# A minibinder against a DUF523 domain-containing protein

The binder covers a largely helical surface of its target, a DUF523 domain-containing protein from Desulfovibrionaceae. Small and aromatic residues fill the middle of this surface, with loops on one side and basic side chains on the other.

Target sequence: MNHAALPLVGVSRCLLGQRVRYDGRDKFAPRVAALAGYCLLVPFCPEVEAGMPVPREPAHVGGSPLEPRFVGNRSLEDHTFRLMGRIMARLEELARTPLSGYVFKSGSPSCAAVEMVSVFDDLGRTRGRSLGLFARAFRERFPWIPVADERVLADHSRWADFFKAVRRRHRRRGGEV

The 63-residue binder meets it mainly with one helix and its third strand.

Starting sequence: MEEDVVGYIDKEKMLVIILIKPLNRKIELPIPSEEQGKKRYKESLKQFRKYWKIFVKIEEEEN

Co-folded model of the target and the binder:
Amino acid sequence: MNHAALPLVGVSRCLLGQRVRYDGRDKFAPRVAALAGYCLLVPFCPEVEAGMPVPREPAHVGGSPLEPRFVGNRSLEDHTFRLMGRIMARLEELARTPLSGYVFKSGSPSCAAVEMVSVFDDLGRTRGRSLGLFARAFRERFPWIPVADERVLADHSRWADFFKAVRRRHRRRGGEV
Amino acid sequence: MEEDVVGYIDKEKMLVIILIKPLNRKIELPIPSEEQGKKRYKESLKQFRKYWKIFVKIEEEEN
């Protein structure tokens, strides 16, 4: 099997049926999983990989849109330092790979990459919008890498567009086809 | 085309197995329970077959 011939695509672990969400559930998305036929999928959950348990307190984006924080909903504990430490390590790992795409889970305070999520103050009032902390850091680090979420990939034509963009990126890294 | 993509449930490992025969690809998808496994299998097979058709069309266009 020639794995060098398949594009490497990162993916949020819950979309592949792994039970890593705060409530102990997955968000299996067969349309995302279908990419496994044509890509090498590399799963990652920044919250679990940072050492957060399953199940865990749900979180929101706190702070400000310019300086987003990862904050427990009930405790108001700020987990940003722990989470960003693991995120930054992951970005360095990814920088050493021929990564050609990434699929994030929508609506996540860590992974929202296409549509922003609300940013809340400690009183639960909105302060604007931000991408999830991992997604934001990823897009800043790798602006040339195609990004999608499971909602985008539910549309066949947008699935095809994403896949073509991934393959175009892959071919450029590997030279001529 | 549908014979190109087949699958089954591995109850011992709690996996849905999808095979894309022309590419010699085996995909393993976790299932949450035996009850939910049949549903995950049926939906997964349906979607993998659908996207196989899309892939084939892309290959024909890019040749």

All structures and effects on binding described here are computed, not measured. Each step edits the working design, the best variant so far, and is judged against it.

## Step 1: L29I

The prediction for L29I is a large loss in affinity. Leu29, on the binder's third strand, rests against target Phe28. Isoleucine moves the side-chain branch closer to the backbone, but the variant cannot be placed reliably on the target, so no contacts explain the loss.

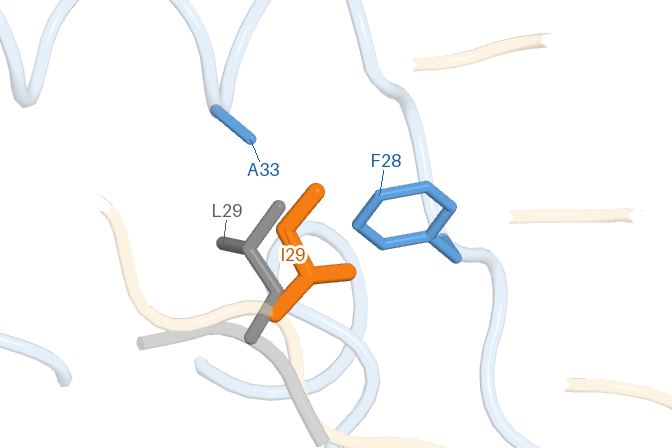
L29I laid onto the earlier design's pose, with the old side chain gray, the new one orange, and target Phe28 and Ala33 blue. Dashes in these pictures mark polar contacts in a single prediction; only those that persist from model to model count as bonds in the text.

## Step 2: R25K+P30T

R25K+P30T is expected to impair binding severely. On the third strand, Arg25 touches target Leu6 and hydrogen-bonds to the backbone of target Ala36, whereas lysine only meets target Gly37. Binder Pro30 fits against target Gly17, which threonine merely grazes. Either edit could be responsible, and neither is kept.

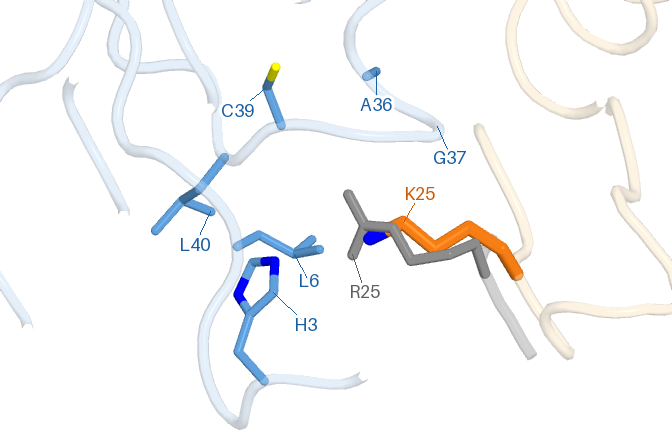
R25K beside target Leu6, Ala36 and Gly37.

## Step 3: P32Y

The P32Y substitution enhances predicted affinity and enters the working design. Pro32, in a binder loop, hardly reaches target Arg19. Tyrosine lies against that residue and hydrogen-bonds to the target backbone at Gly17 and Arg19. This grip plausibly outweighs a hydrogen bond lost between binder Tyr51 and the backbone of target Leu153.

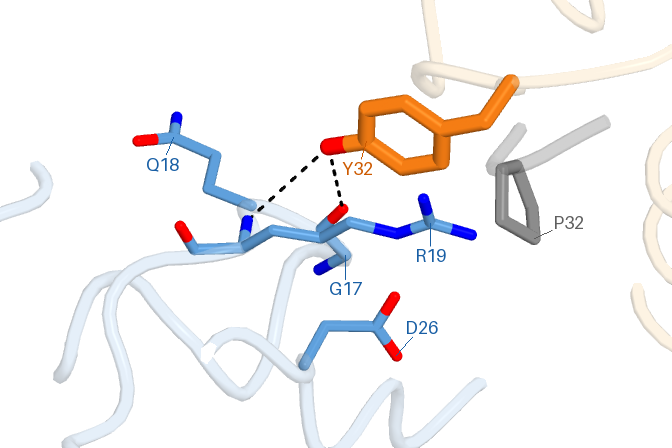
P32Y beside target Gly17, Gln18 and Arg19.

## Step 4: L29I

With Tyr32 in place, the forecast for L29I is again a large loss in affinity. Leucine contacts target Phe28, while the isoleucine variant has no dependable binding geometry to interpret. Leu29 stays.

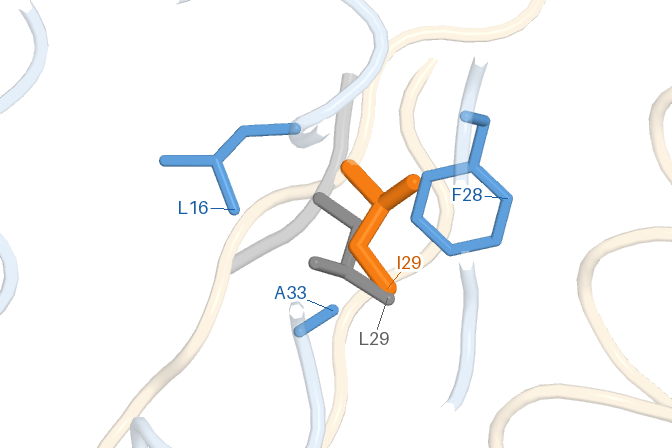
L29I near target Leu16, Phe28 and Ala33.

## Step 5: I58W

I58W is predicted to impair binding and is set aside. Ile58, on the binder helix, nestles among target Ala160, Phe163 and Lys164, and tryptophan keeps only the last two. Binder Ile54 also leaves target Trp159, and binder Glu61 loses its salt bridge to Lys164, suggesting that the bulky ring disturbs its neighbours.

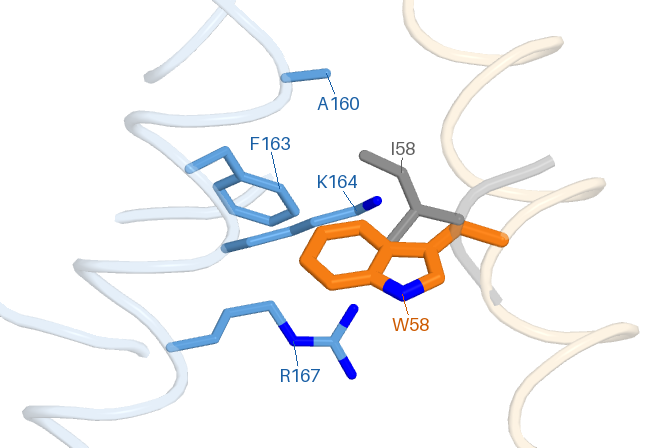
I58W among target Ala160, Phe163 and Lys164.

## Step 6: E59W

The E59W substitution is about neutral for computed affinity and is not kept. On the binder helix, Glu59 forms a salt bridge with target Arg167. Tryptophan leans on the same arginine, perhaps making up in packing what it loses in charge pairing.

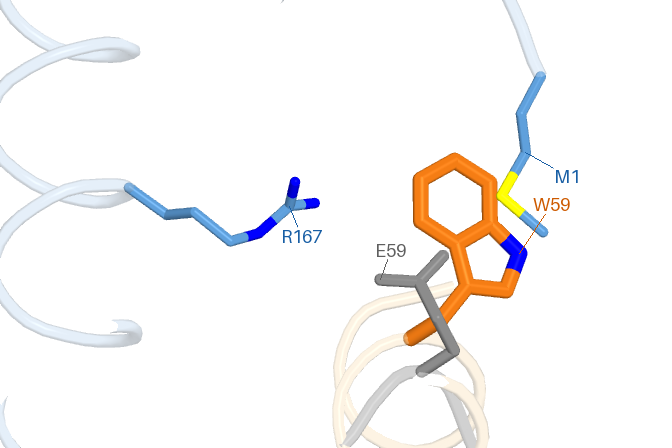
E59W near target Met1 and Arg167.

## Step 7: Y51D

For Y51D, the prediction is no real difference. Tyr51, on the binder helix, touches target Arg31, Ala34, His156 and Trp159. Aspartate gives up His156 but forms a salt bridge with Arg31, while binder Ile54 reaches target Ala160. These changes seem to cancel, and tyrosine stays.

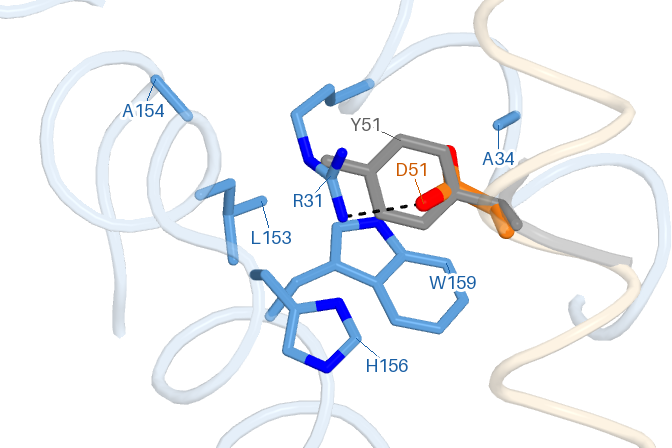
Y51D among target Arg31, Ala34, His156 and Trp159.

## Step 8: R40M

R40M is expected to weaken binding sharply and is dropped. Arg40, on the binder helix, pairs with target Asp26 and lies against target Phe28. Uncharged methionine cannot form that salt bridge, a plausible cause, although the variant's placement is too uncertain to confirm it.

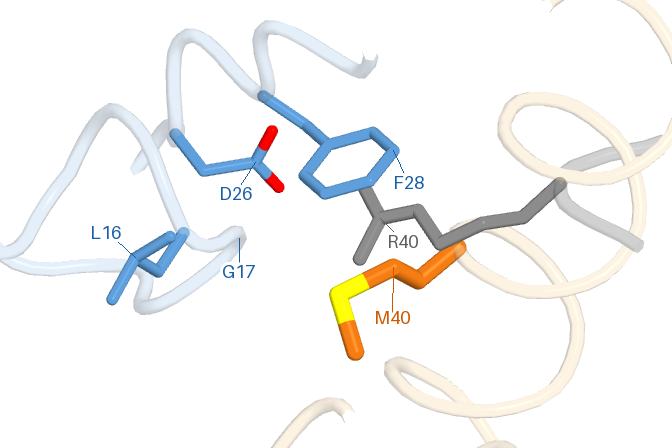
R40M near target Asp26 and Phe28.

## Step 9: F48D+E59D

The F48D+E59D pair reduces modelled affinity and is discarded. On the binder helix, Phe48 covers target Ala33 and Ala34, but aspartate reaches only Ala34. Asp59 preserves the salt bridge to target Arg167. Putting a charge on the nonpolar alanine patch seems the likelier cost, though neither edit is tested alone.

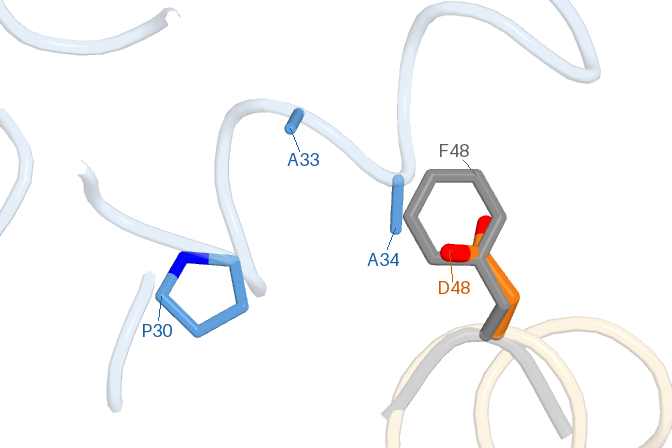
F48D beside target Pro30, Ala33 and Ala34.

## Step 10: Q47V

The forecast for Q47V is a gain in affinity, and the edit is carried forward. In the working design's helix, Gln47 touches only target Pro30, while valine also meets target Arg31. A compact nonpolar group may better suit the proline ring and the arginine's hydrocarbon stem.

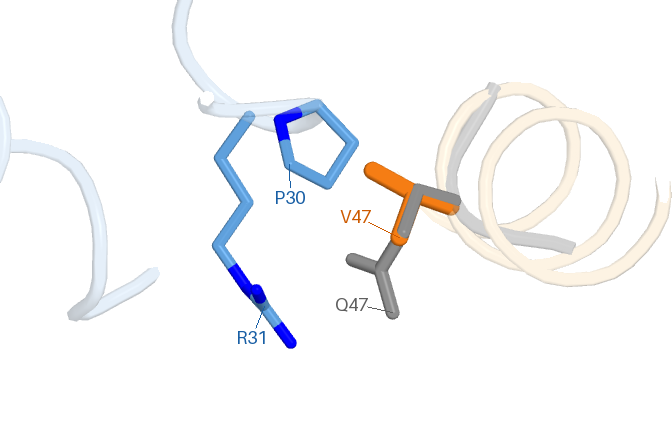
Q47V beside target Pro30 and Arg31.

## Step 11: P30T

P30T is predicted to impair binding severely, so proline stays. Binder Pro30 sits against target Gly17, and the threonine variant finds no convincing position on the target. Proline's rigid ring may shape the strand for a close approach to the glycine backbone.

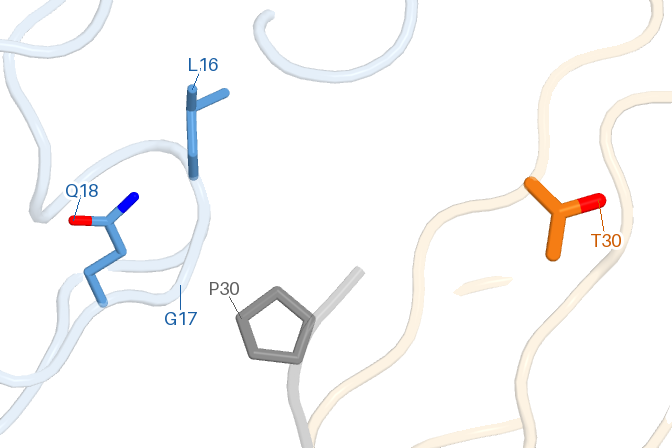
P30T laid onto the earlier design's pose, near target Leu16, Gly17 and Gln18.

## Step 12: L29I+Y51I

The L29I+Y51I pair enhances computed affinity, and both edits join the working design. Ile29 meets target Phe28 as leucine does. Ile51 keeps target Ala34 and Trp159 and trades Arg31 and His156 for Tyr38. Binder Ile54 gains target Ala160, while binder Tyr32 loses its hydrogen bond to target Arg19.

Better nonpolar packing along the helix may explain the gain, but neither edit can be credited alone. Unlike steps 1 and 4, this variant carries Val47 and Ile51, so tolerance of Ile29 appears to depend on the rest of the interface.

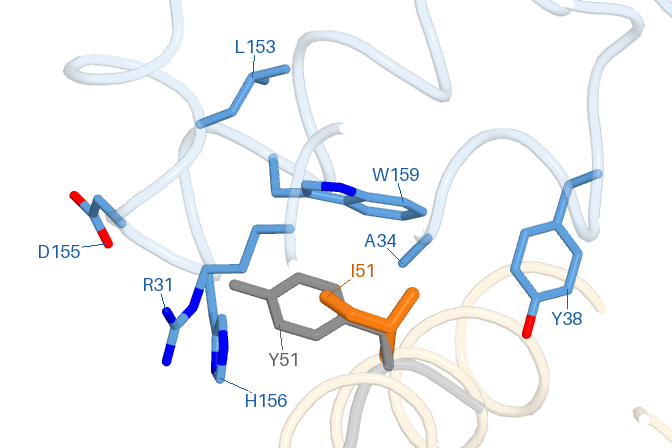
Y51I among target Arg31, Ala34, Tyr38, His156 and Trp159.

## Step 13: F55W

For F55W, no real difference in affinity is expected. Either ring at this binder helix position contacts target Tyr38 and Phe163. The larger one adds no partner, and binder Ile51 slips off Tyr38. Phe55 is retained.

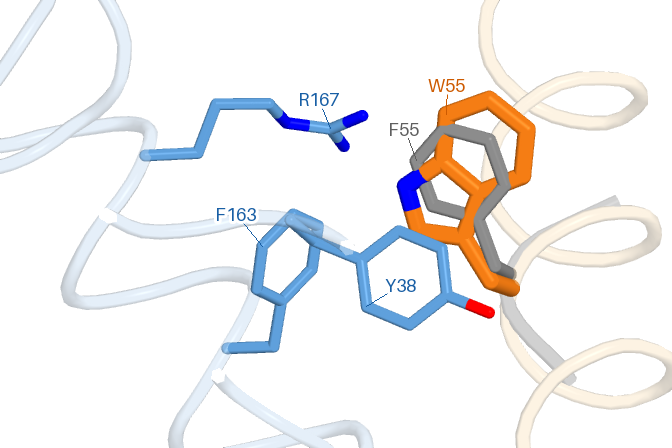
F55W near target Tyr38, Phe163 and Arg167.

## Step 14: W52Y

W52Y makes little difference to predicted binding. Trp52, on the binder helix, rests on target Tyr38, as does its replacement, so either aromatic ring seems sufficient. The working design keeps tryptophan.

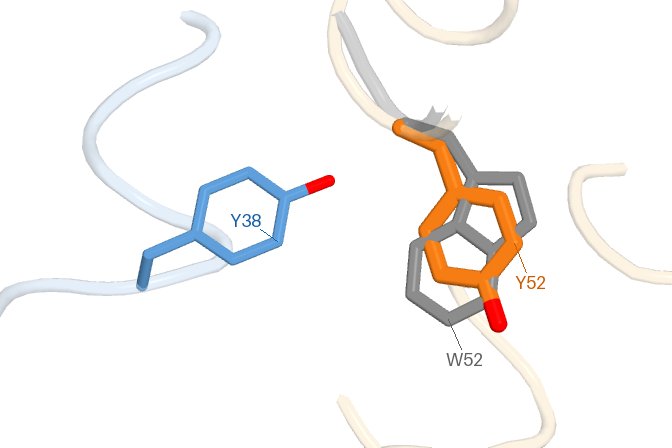
W52Y beside target Tyr38.

## Step 15: R40M+E59M

The R40M+E59M pair reduces predicted affinity and is not adopted. On the binder helix, Met40 still touches target Phe28 and Met59 touches target Arg167, but the salt bridges to target Asp26 and Arg167 are gone. Steps 6 and 8 point to the loss of Arg40 as the likelier cause, though the penalty is milder than in step 8.

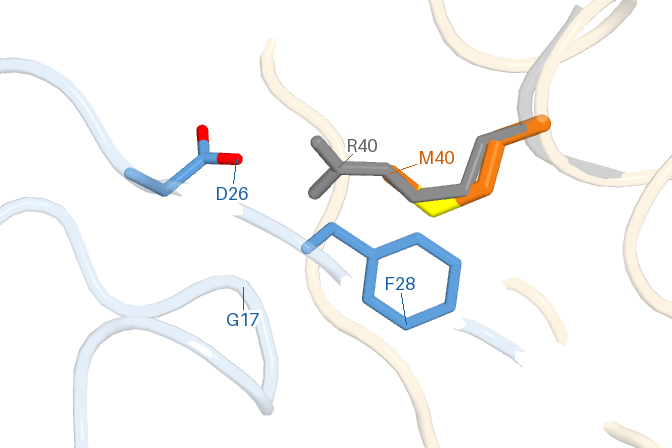
R40M near target Gly17, Asp26 and Phe28.

## Step 16: L23F

The prediction for L23F is essentially unchanged affinity, and leucine stays. Both side chains reach target Tyr38 from a binder loop. Elsewhere, binder Ile20 gains target Gly37 and binder Arg25 hydrogen-bonds to the backbone of target Cys39, while binder Ile51 loses Tyr38, with no apparent net benefit.

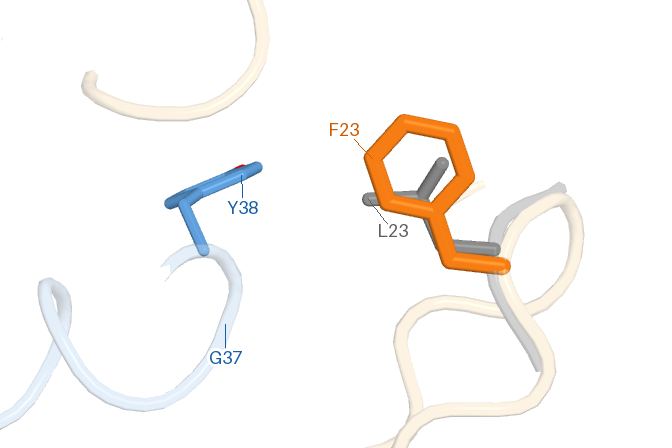
L23F beside target Gly37 and Tyr38.

## Step 17: N63H

N63H is expected to make no real difference to binding and is left out. Neither asparagine nor histidine at the binder's C-terminus holds a lasting contact with the target.

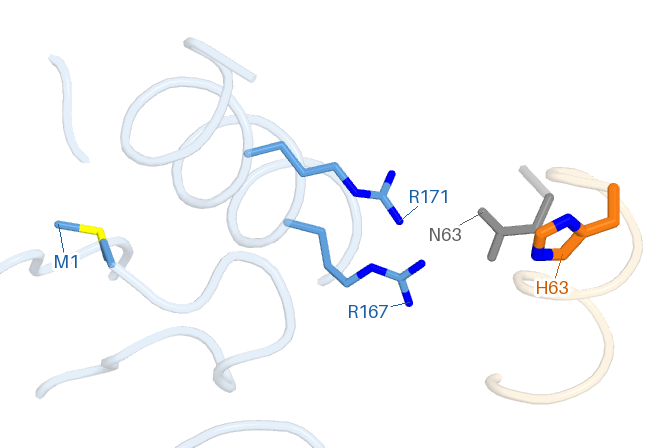
N63H shown with target Met1, Arg167 and Arg171.

## What this target wants from a binder

The best variant of the series carries L29I+P32Y+Q47V+Y51I. It is predicted to bind far better than the starting design, with a confidently modelled interface.

Final sequence: MEEDVVGYIDKEKMLVIILIKPLNRKIEIPIYSEEQGKKRYKESLKVFRKIWKIFVKIEEEEN

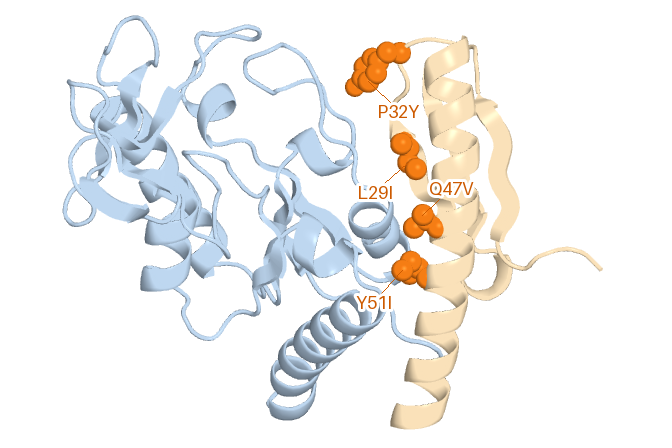
The final complex, with the target pale blue, the binder pale orange, and side chains that differ from the start as orange spheres.

Against the target's loops, the predictions favor binder Pro30 on Gly17, a tyrosine at position 32 that can hydrogen-bond to the loop backbone, and an arginine at 40 that engages Asp26 and Phe28. An aliphatic side chain at binder position 29 also covers Phe28, but isoleucine there fares well only in the variants carrying Val47 and Ile51.

Along the binder helix, they favor compact nonpolar side chains: valine at 47 against target Pro30 and Arg31, and isoleucine at 58 against target Ala160, Phe163 and Lys164. Binder Phe48 covers the alanine patch, and aromatic rings at 52 and 55 meet target Tyr38, with some freedom in ring size. Binder position 51 accepts varied chemistry, as do 23, 59 and 63 in the edits tried.

The changes to avoid, by these predictions, are threonine at binder position 30, loss of the positive charge at 40, tryptophan's bulk at 58 and, less certainly, an acidic side chain at 48.